Binder edits at the surface of the thioesterase THEM4

The target was the acyl-coenzyme A thioesterase THEM4 from Actinomycetes, or possibly one domain of it. Its site combined a flexible-looking N-terminal loop with nearby helix, strand and loop surfaces. The binder was a three-helix miniprotein of 65 residues.

Target sequence: MPDDPDAFAIYPSASGRLLCGGCAAEDRCRLGIAAVDATRFDVVCPAHWQGGPGVAHGGWTAAVFDEVLNLAALSTEPRLVTKSLTVSYLRPVPVERPLLVTAQIDHHAGRDWTVSARMSLAGTPLATAHAELRTRRPDHYARHEAWLASHN

Starting binder: MSEDQIILLKLLHILYNALKNRGDDEGAKKAEELAKKAKKGEVDYEYDIKNAMKSIRIIEELRKQ

Folding the sequences together gives this model.
């Protein structure tokens, strides 16, 4: 636990810090990502993310995968954007249970990266994901803003 | 908050946790202190991003052994 619980906070929250982006001290991550290692992530689905009774919304599962796949590549390439994400839902994902998400880089060539992850409860796989990521160009966000301005 | 600031804060959080998991409390504290400076813009983002990335990769190689 950091001495300052907000030391790594990127965005404000209702309690003063919002840890959007999945790198969260404990209960400050909207997605419930509690601990972050380079390739291993402790995750608990908050109850308000349920889709059916006691089961995580499939969109929550996808959001967690998108975040952790980018984080798993971060120490190798920090400027990635998601090109595609495929999630396989193997078993229901429970809310409020300790999940483990592991992730790795499978392959890269030039600007294209393939990454994969697995979400498990007590060793049992509940969901998996594969993504294609792409190293963004330096003007990626500037081009987006220009495009928005031209489509007012 | 700039993109480099966001990148560095994410890297330092990962590094902090990796160092704590290895029992390196002194290294973890240094990562936390650098994160505080990064929020104020009081860092060399290019250097510190590269250094954090390298540190994380070294820890991951040691964990595999």
């Amino acid at each position: 636990m950091p001495d300052d619980p907000d030391a790594f906070a990127i965005y404000p929250s209702a309690s003063g810090r919002l840890l959007c982006g999945g790198c969260a001290a404990e209960d400050r991550c909207r997605l419930g990502i509690a601990a972050v290692d380079a390739t291993r992530f402790d995750v608990v689905c908050p109850a308000h993310w349920q889709g059916g009774p006691g089961v995580a919304h499939g969109g929550w599962t996808a959001a967690v995968f998108d975040e952790v796949l980018n984080l798993a590549a971060l120490s190798t390439e920090p400027r990635l954007v998601t090109k595609s994400l495929t999630v396989s839902y193997l078993r229901p994902v429970p809310v409020e249970r300790p999940l483990l998400v592991t992730a790795q880089i499978d392959h890269h060539a030039g600007r294209d990266w393939t990454v994969s992850a697995r979400m498990s409860l007590a060793g049992t796989p509940l969901a998996t994901a594969h993504a294609e990521l792409r190293t963004r160009r330096p003007d990626h966000y500037a081009r987006h803003e220009a495009w928005l301005a031209s489509h007012n | 908050m700039s993109e480099d600031q966001i990148i560095l804060l994410k890297l330092l959080h990962i590094l902090y946790n990796a160092l704590k998991n290895r029992g390196d409390d002194e290294g973890a504290k240094k990562a936390e202190e650098l994160a505080k400076k990064a929020k104020k813009g009081e860092v060399d983002y290019e250097y510190d991003i590269k250094n954090a990335m390298k540190s994380i990769r070294i820890i991951e190689e040691l964990r595999k052994q």

On the target, the site took in nonpolar residues such as Phe8, Leu71, Leu74 and Pro78, along with charged Asp37, Arg79 and Arg136. All structures and binding outcomes here were computed, and none was measured. Each step was compared with the reference, the best design up to that point. Edited positions always belong to the binder.

In the first step, N17M with E60K left predicted binding about unchanged. Met17, in helix 1, kept the contact with target Val36 and added Ala35. Lys60, in helix 3, removed a negative charge from beside target Asp37, but binder Ile14 lost target Ala38. Gains and losses may have cancelled, and the starting design remained the reference.

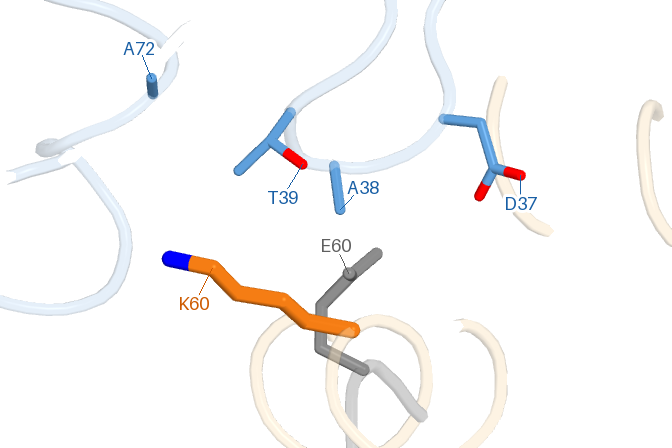
E60K near target Asp37, Ala38 and Thr39, with the old side chain gray, the new one orange and the target blue. Only one of the repeated predictions is pictured each time, with dashes for its possible hydrogen bonds; the text follows the consensus of the predictions, so the two can differ.

Versus the reference, A31G with R57W was predicted to bind worse. Arg57 had hydrogen-bonded to the backbone of target Ser75, whereas tryptophan found no lasting partner. Position 31 only grazed target Phe8 either way, although glycine can destabilize a helix. Either edit could have been costly, and both were dropped.

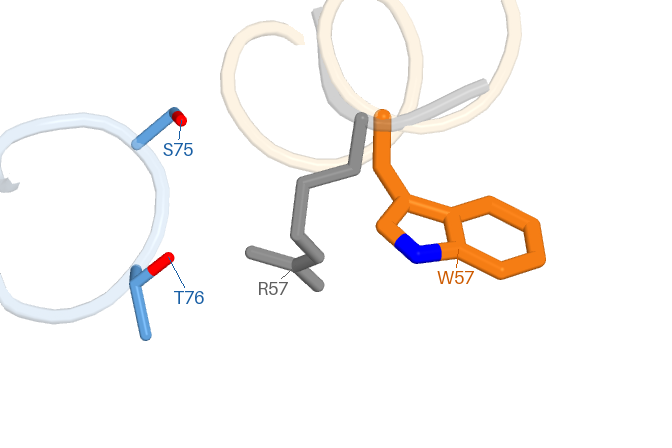
R57W beside target Ser75 and Thr76.

Applied to this binder, E3D with H13N was predicted to be beneficial. The shorter Asp3 preserved the salt bridge to target Arg136 and also rested against Tyr141. Further along helix 1, Asn13 met target Ile10 where histidine had met Phe8, and binder Glu32 picked up Phe8. The smaller side chains may have fitted more closely, and the pair entered the reference together.

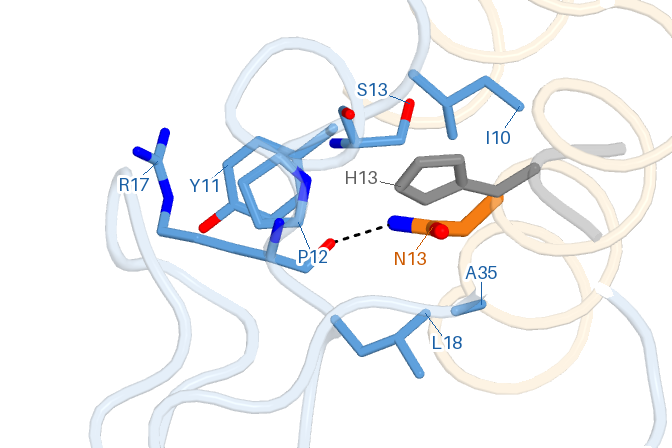
H13N near target Ile10, Tyr11 and Pro12.

With L9K and N17I, predicted binding suffered. Lys9 reached target Leu18, where leucine had only brushed Ile10. Ile17 lay against target Val36, but its hydrocarbon side chain could not replace the hydrogen bond from Asn17 to the Ala35 backbone, a possible cost. Neither edit was kept.

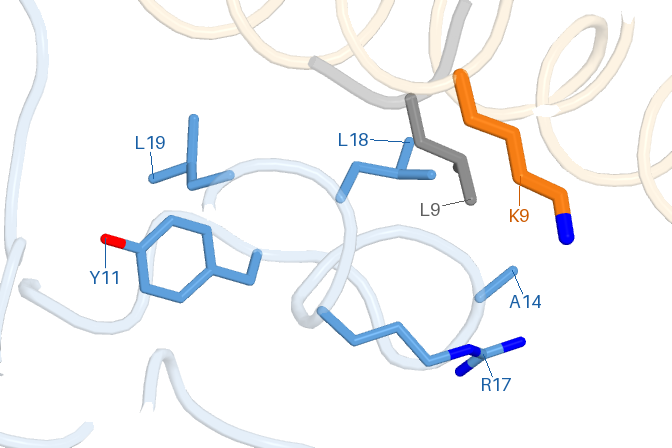
L9K near target Tyr11, Arg17 and Leu18.

Against the reference, L11F with E60L was predicted to bind far worse. Leu11 had packed against target Leu74, and Glu60 against Ala38. The discarded variant could not be placed reliably on the target, so it offered no new contacts to interpret.

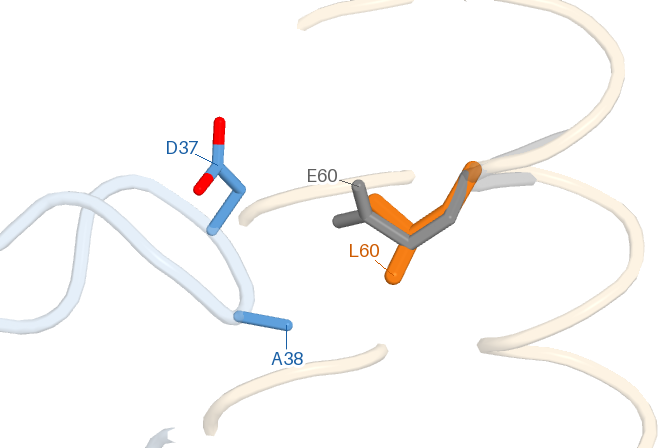
E60L near target Asp37 and Ala38, with the variant overlaid on the earlier pose.

Y16N with I49L was computed to be detrimental and was set aside. Neither residue at position 16 held a consistent contact, and position 49 merely skimmed target Arg79 in both forms. Binder Glu32 lost target Phe8, but the contacts otherwise explained little.

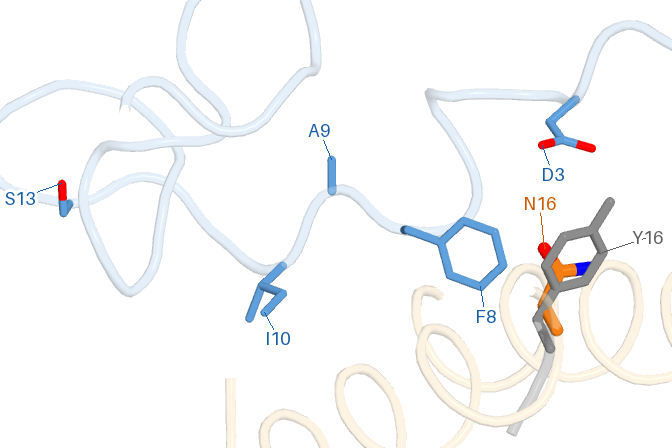
Y16N near target Phe8, Ala9 and Ile10.

For L11F with E32I, predicted binding suffered greatly, and the pair was rejected. Glu32, in helix 2, had lain against target Ala7 and Phe8, but the variant had no dependable binding position. Both pairs containing L11F had now fared this way, suggesting that a rigid ring fitted poorly beside target Leu74, though it was never tested alone.

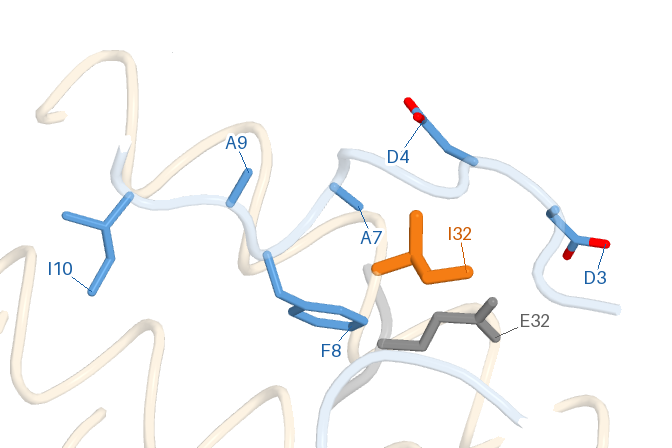
E32I near target Ala7 and Phe8.

Compared with the reference, M1F with I7T was predicted to bind far worse. Phe1 gained a contact with target Ile10. Thr7 kept target Pro78 and hydrogen-bonded to Arg136, but gave up the packing of isoleucine against Arg79, while binder Asn17 lost its bond to target Ala35. New contacts apparently did not compensate, and the reference stood.

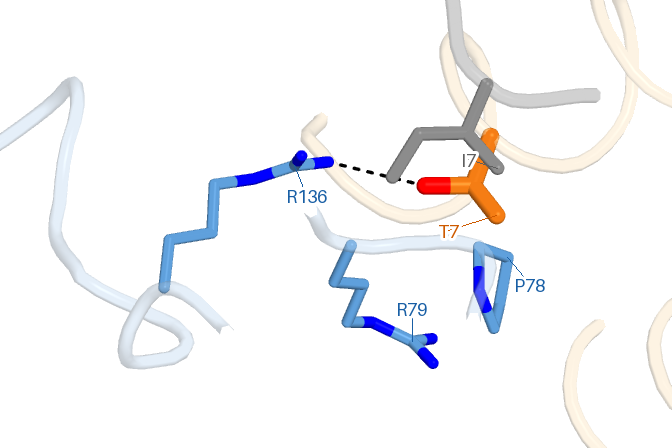
I7T among target Pro78, Arg79 and Arg136.

Y16D with K39R was predicted to be roughly neutral. Neither original residue had a stable partner; in a shifted pose, Asp16 lightly touched target Ala14 and Ser15, and Arg39 grazed Leu18. Such marginal contacts probably added little, and the edits were not retained.

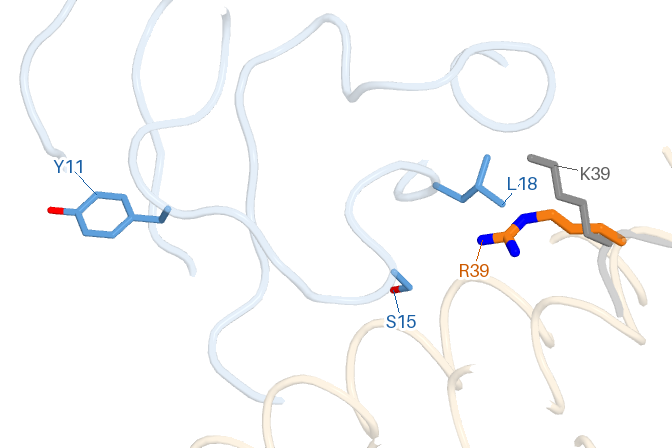
K39R near target Tyr11, Ser15 and Leu18.

After I7F and Y16V, modelled binding fell sharply. Ile7 had fitted against target Pro78 and Arg79, while Tyr16 had lacked a steady contact. No credible pose emerged, and the variant was abandoned. With the threonine result, this hinted that position 7 needed a medium-sized aliphatic side chain.

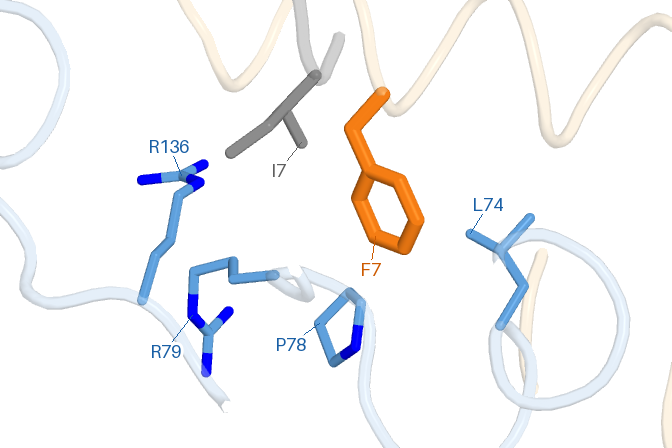
I7F near target Leu74, Pro78 and Arg79.

Relative to the reference, I14V with Y16D was expected to bind worse and was not adopted. Valine, one carbon shorter, kept target Ala38 but no longer reached Leu71. Asp16 found no partner, and the pose moved. Since Y16D had been tolerated alongside K39R, the lost nonpolar packing was the likelier cause.

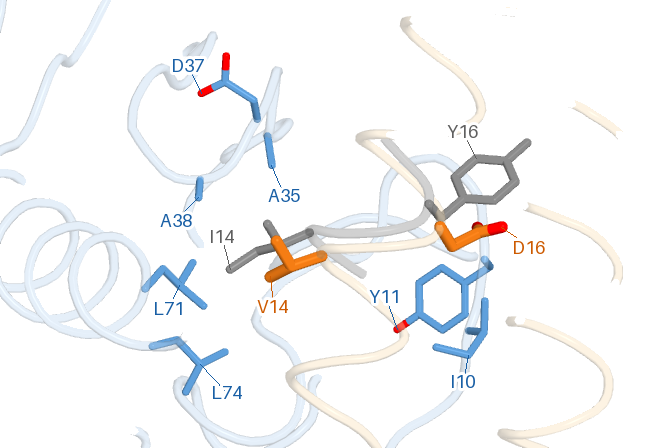
I14V and Y16D, with target Ile10, Ala38 and Leu71 among the residues drawn.

L9F with Y16V was predicted to be detrimental. Phe9 exchanged a faint contact with target Ile10 for packing on Cys23, while Val16 stayed unengaged. The binder shifted and its Glu32 lost target Phe8, so the ring may have favored a poorer placement. The reference was unchanged.

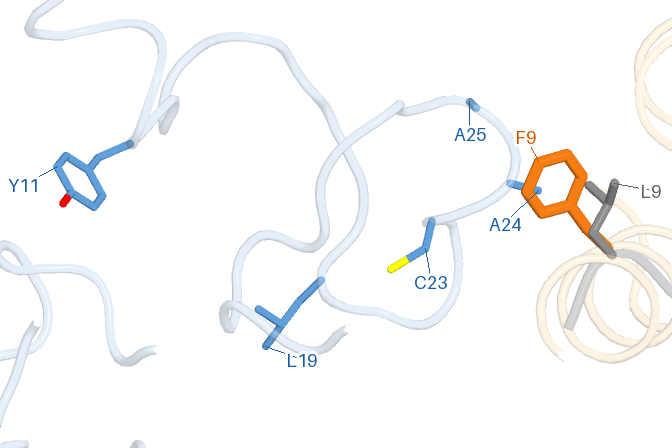
L9F near target Leu19 and Cys23.

With A18S and D25Y, predicted binding improved. Ser18 lightly touched target Asp37 and Ala38, where alanine had brushed Val36 and Asp37, and position 25 had no firm contact in either form. Removing an aspartate might have eased repulsion from the target's acidic N-terminus, but the contacts did not explain the gain. This variant became the reference.

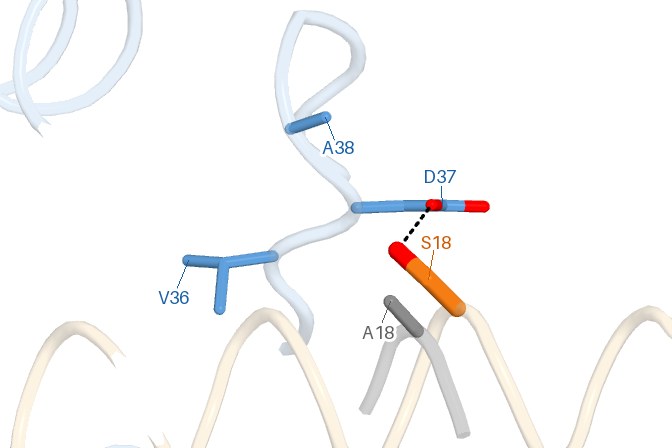
A18S beside target Val36, Asp37 and Ala38.

Versus the new reference, Y45F with E60D was predicted to bind about equally well. Position 45 made no regular contact with either ring. Asp60 lost the packing on target Ala38 and remained a like charge near Asp37, while binder Ser18 settled against Asp37. Position 60 seemed tolerant of shortening, but neither edit went forward.

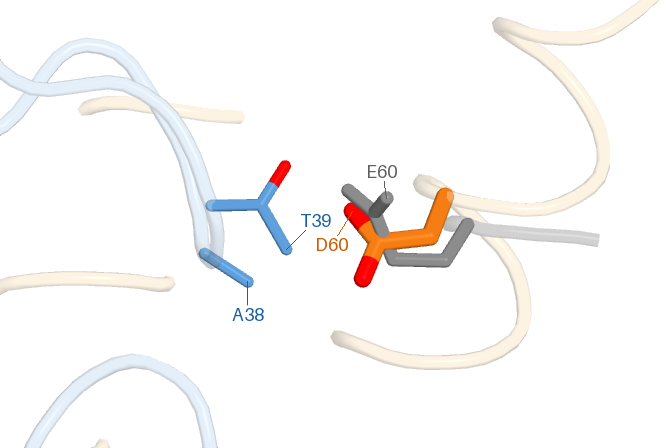
E60D near target Ala38 and Thr39.

D3E with E32Y was computed to be about neutral and was not kept. Restored Glu3 still paired with target Arg136. Glu32 had here hydrogen-bonded to the backbone of target Asp3 and Asp4, while placing its charge near Asp3. Tyr32 traded both the bonds and the repulsion for packing on target Ala7 and Phe8.

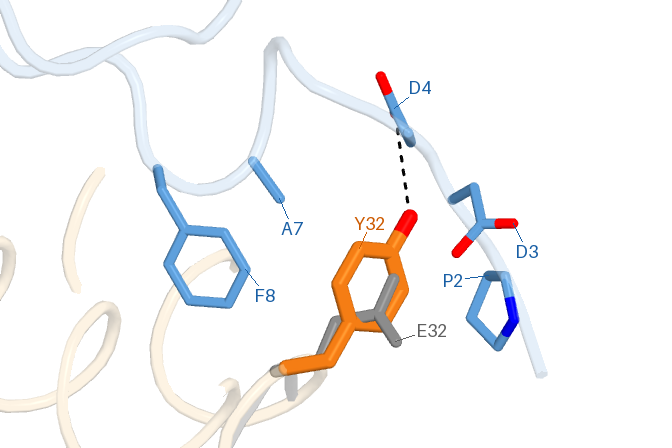
E32Y beside target Asp3, Asp4, Ala7 and Phe8.

When K30E accompanied E32Y, predicted binding improved, and both edits joined the reference. Tyr32 now lay against target Pro2, Asp4 and Ala7, an uncharged ring plausibly suiting this acidic loop. Position 30 stayed out of contact. Because tyrosine had brought no gain alongside D3E, the benefit may also have depended on binder Glu30 or Asp3.

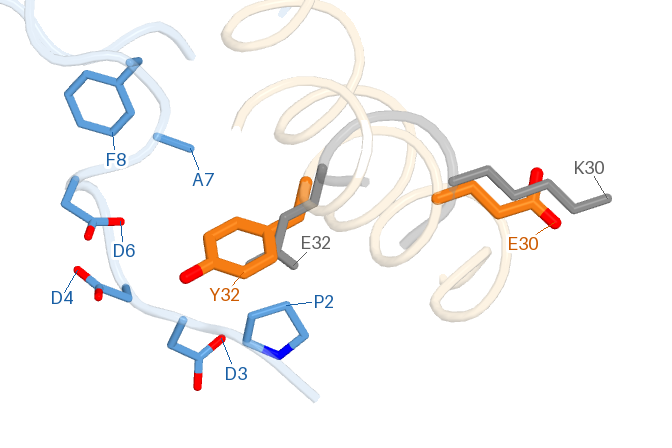
E32Y and K30E, with target Pro2, Asp4 and Ala7 among the residues drawn.

Against this reference, Y16F with Y32K was predicted to bind worse. Phe16 moved from target Pro2 to Phe8, and Lys32 touched Ala7 and Phe8 but relinquished Pro2 and Asp4. Despite its complementary charge, lysine formed no salt bridge. Release of Pro2 may have mattered, and both tyrosines were retained.

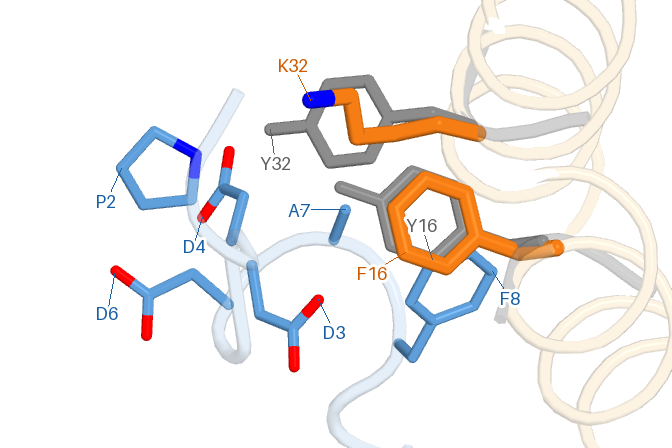
Y32K and Y16F near target Pro2, Asp4, Ala7 and Phe8.

M1N with R57Y was predicted to be detrimental and was discarded. Met1 had grazed target Ile10 and Pro12, and Arg57 had grazed Ser75 and Thr76; neither replacement held a contact. These small losses explained little, although both aromatic replacements of Arg57 had now appeared in poorer variants.

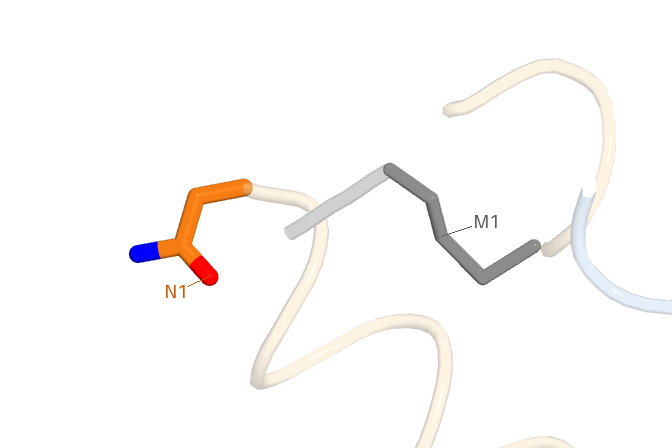
M1N, with the old binder overlaid on the new pose and no target residue near enough to draw.

The best design therefore carried E3D, H13N, A18S, D25Y, K30E and E32Y. It was predicted to bind far better than the start, with a confidently modelled interface.

Final binder: MSDDQIILLKLLNILYNSLKNRGDYEGAKEAYELAKKAKKGEVDYEYDIKNAMKSIRIIEELRKQ

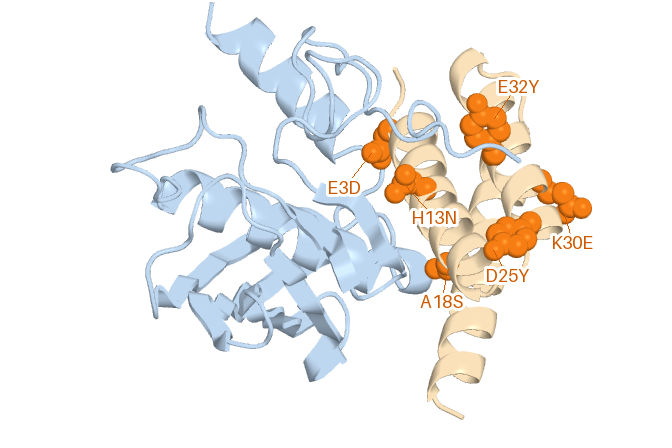
The final complex, with the target pale blue, the binder pale orange and side chains that differ from the start as orange spheres.

The predictions favored a nonpolar core on binder helix 1: Ile7 against target Pro78 and Arg79, Leu11 against Leu74, and Ile14 against Ala38 and Leu71. Medium-sized aliphatic side chains suited these positions, with binder Met53 and Ile56 extending the packing to target Ser75. Around this core, binder acids at positions 3 and 4 paired with target Arg136 and Arg79, while binder Lys10 and Arg63 paired with target Glu67 and Asp37. Of these charged positions, only position 3 was varied.

At the target's N-terminus, the favored design placed binder Tyr16 and Tyr32 on Pro2 and Tyr25 on Met1, with the small polar Asn13 against Phe8. Because edits came in pairs, individual preferences remained inferences. On that basis, the predictions argued most strongly against phenylalanine at binder positions 7 and 11 and threonine at 7, and more moderately against shortening Ile14, replacing Leu9 with lysine or phenylalanine, or exchanging Arg57 for an aromatic residue.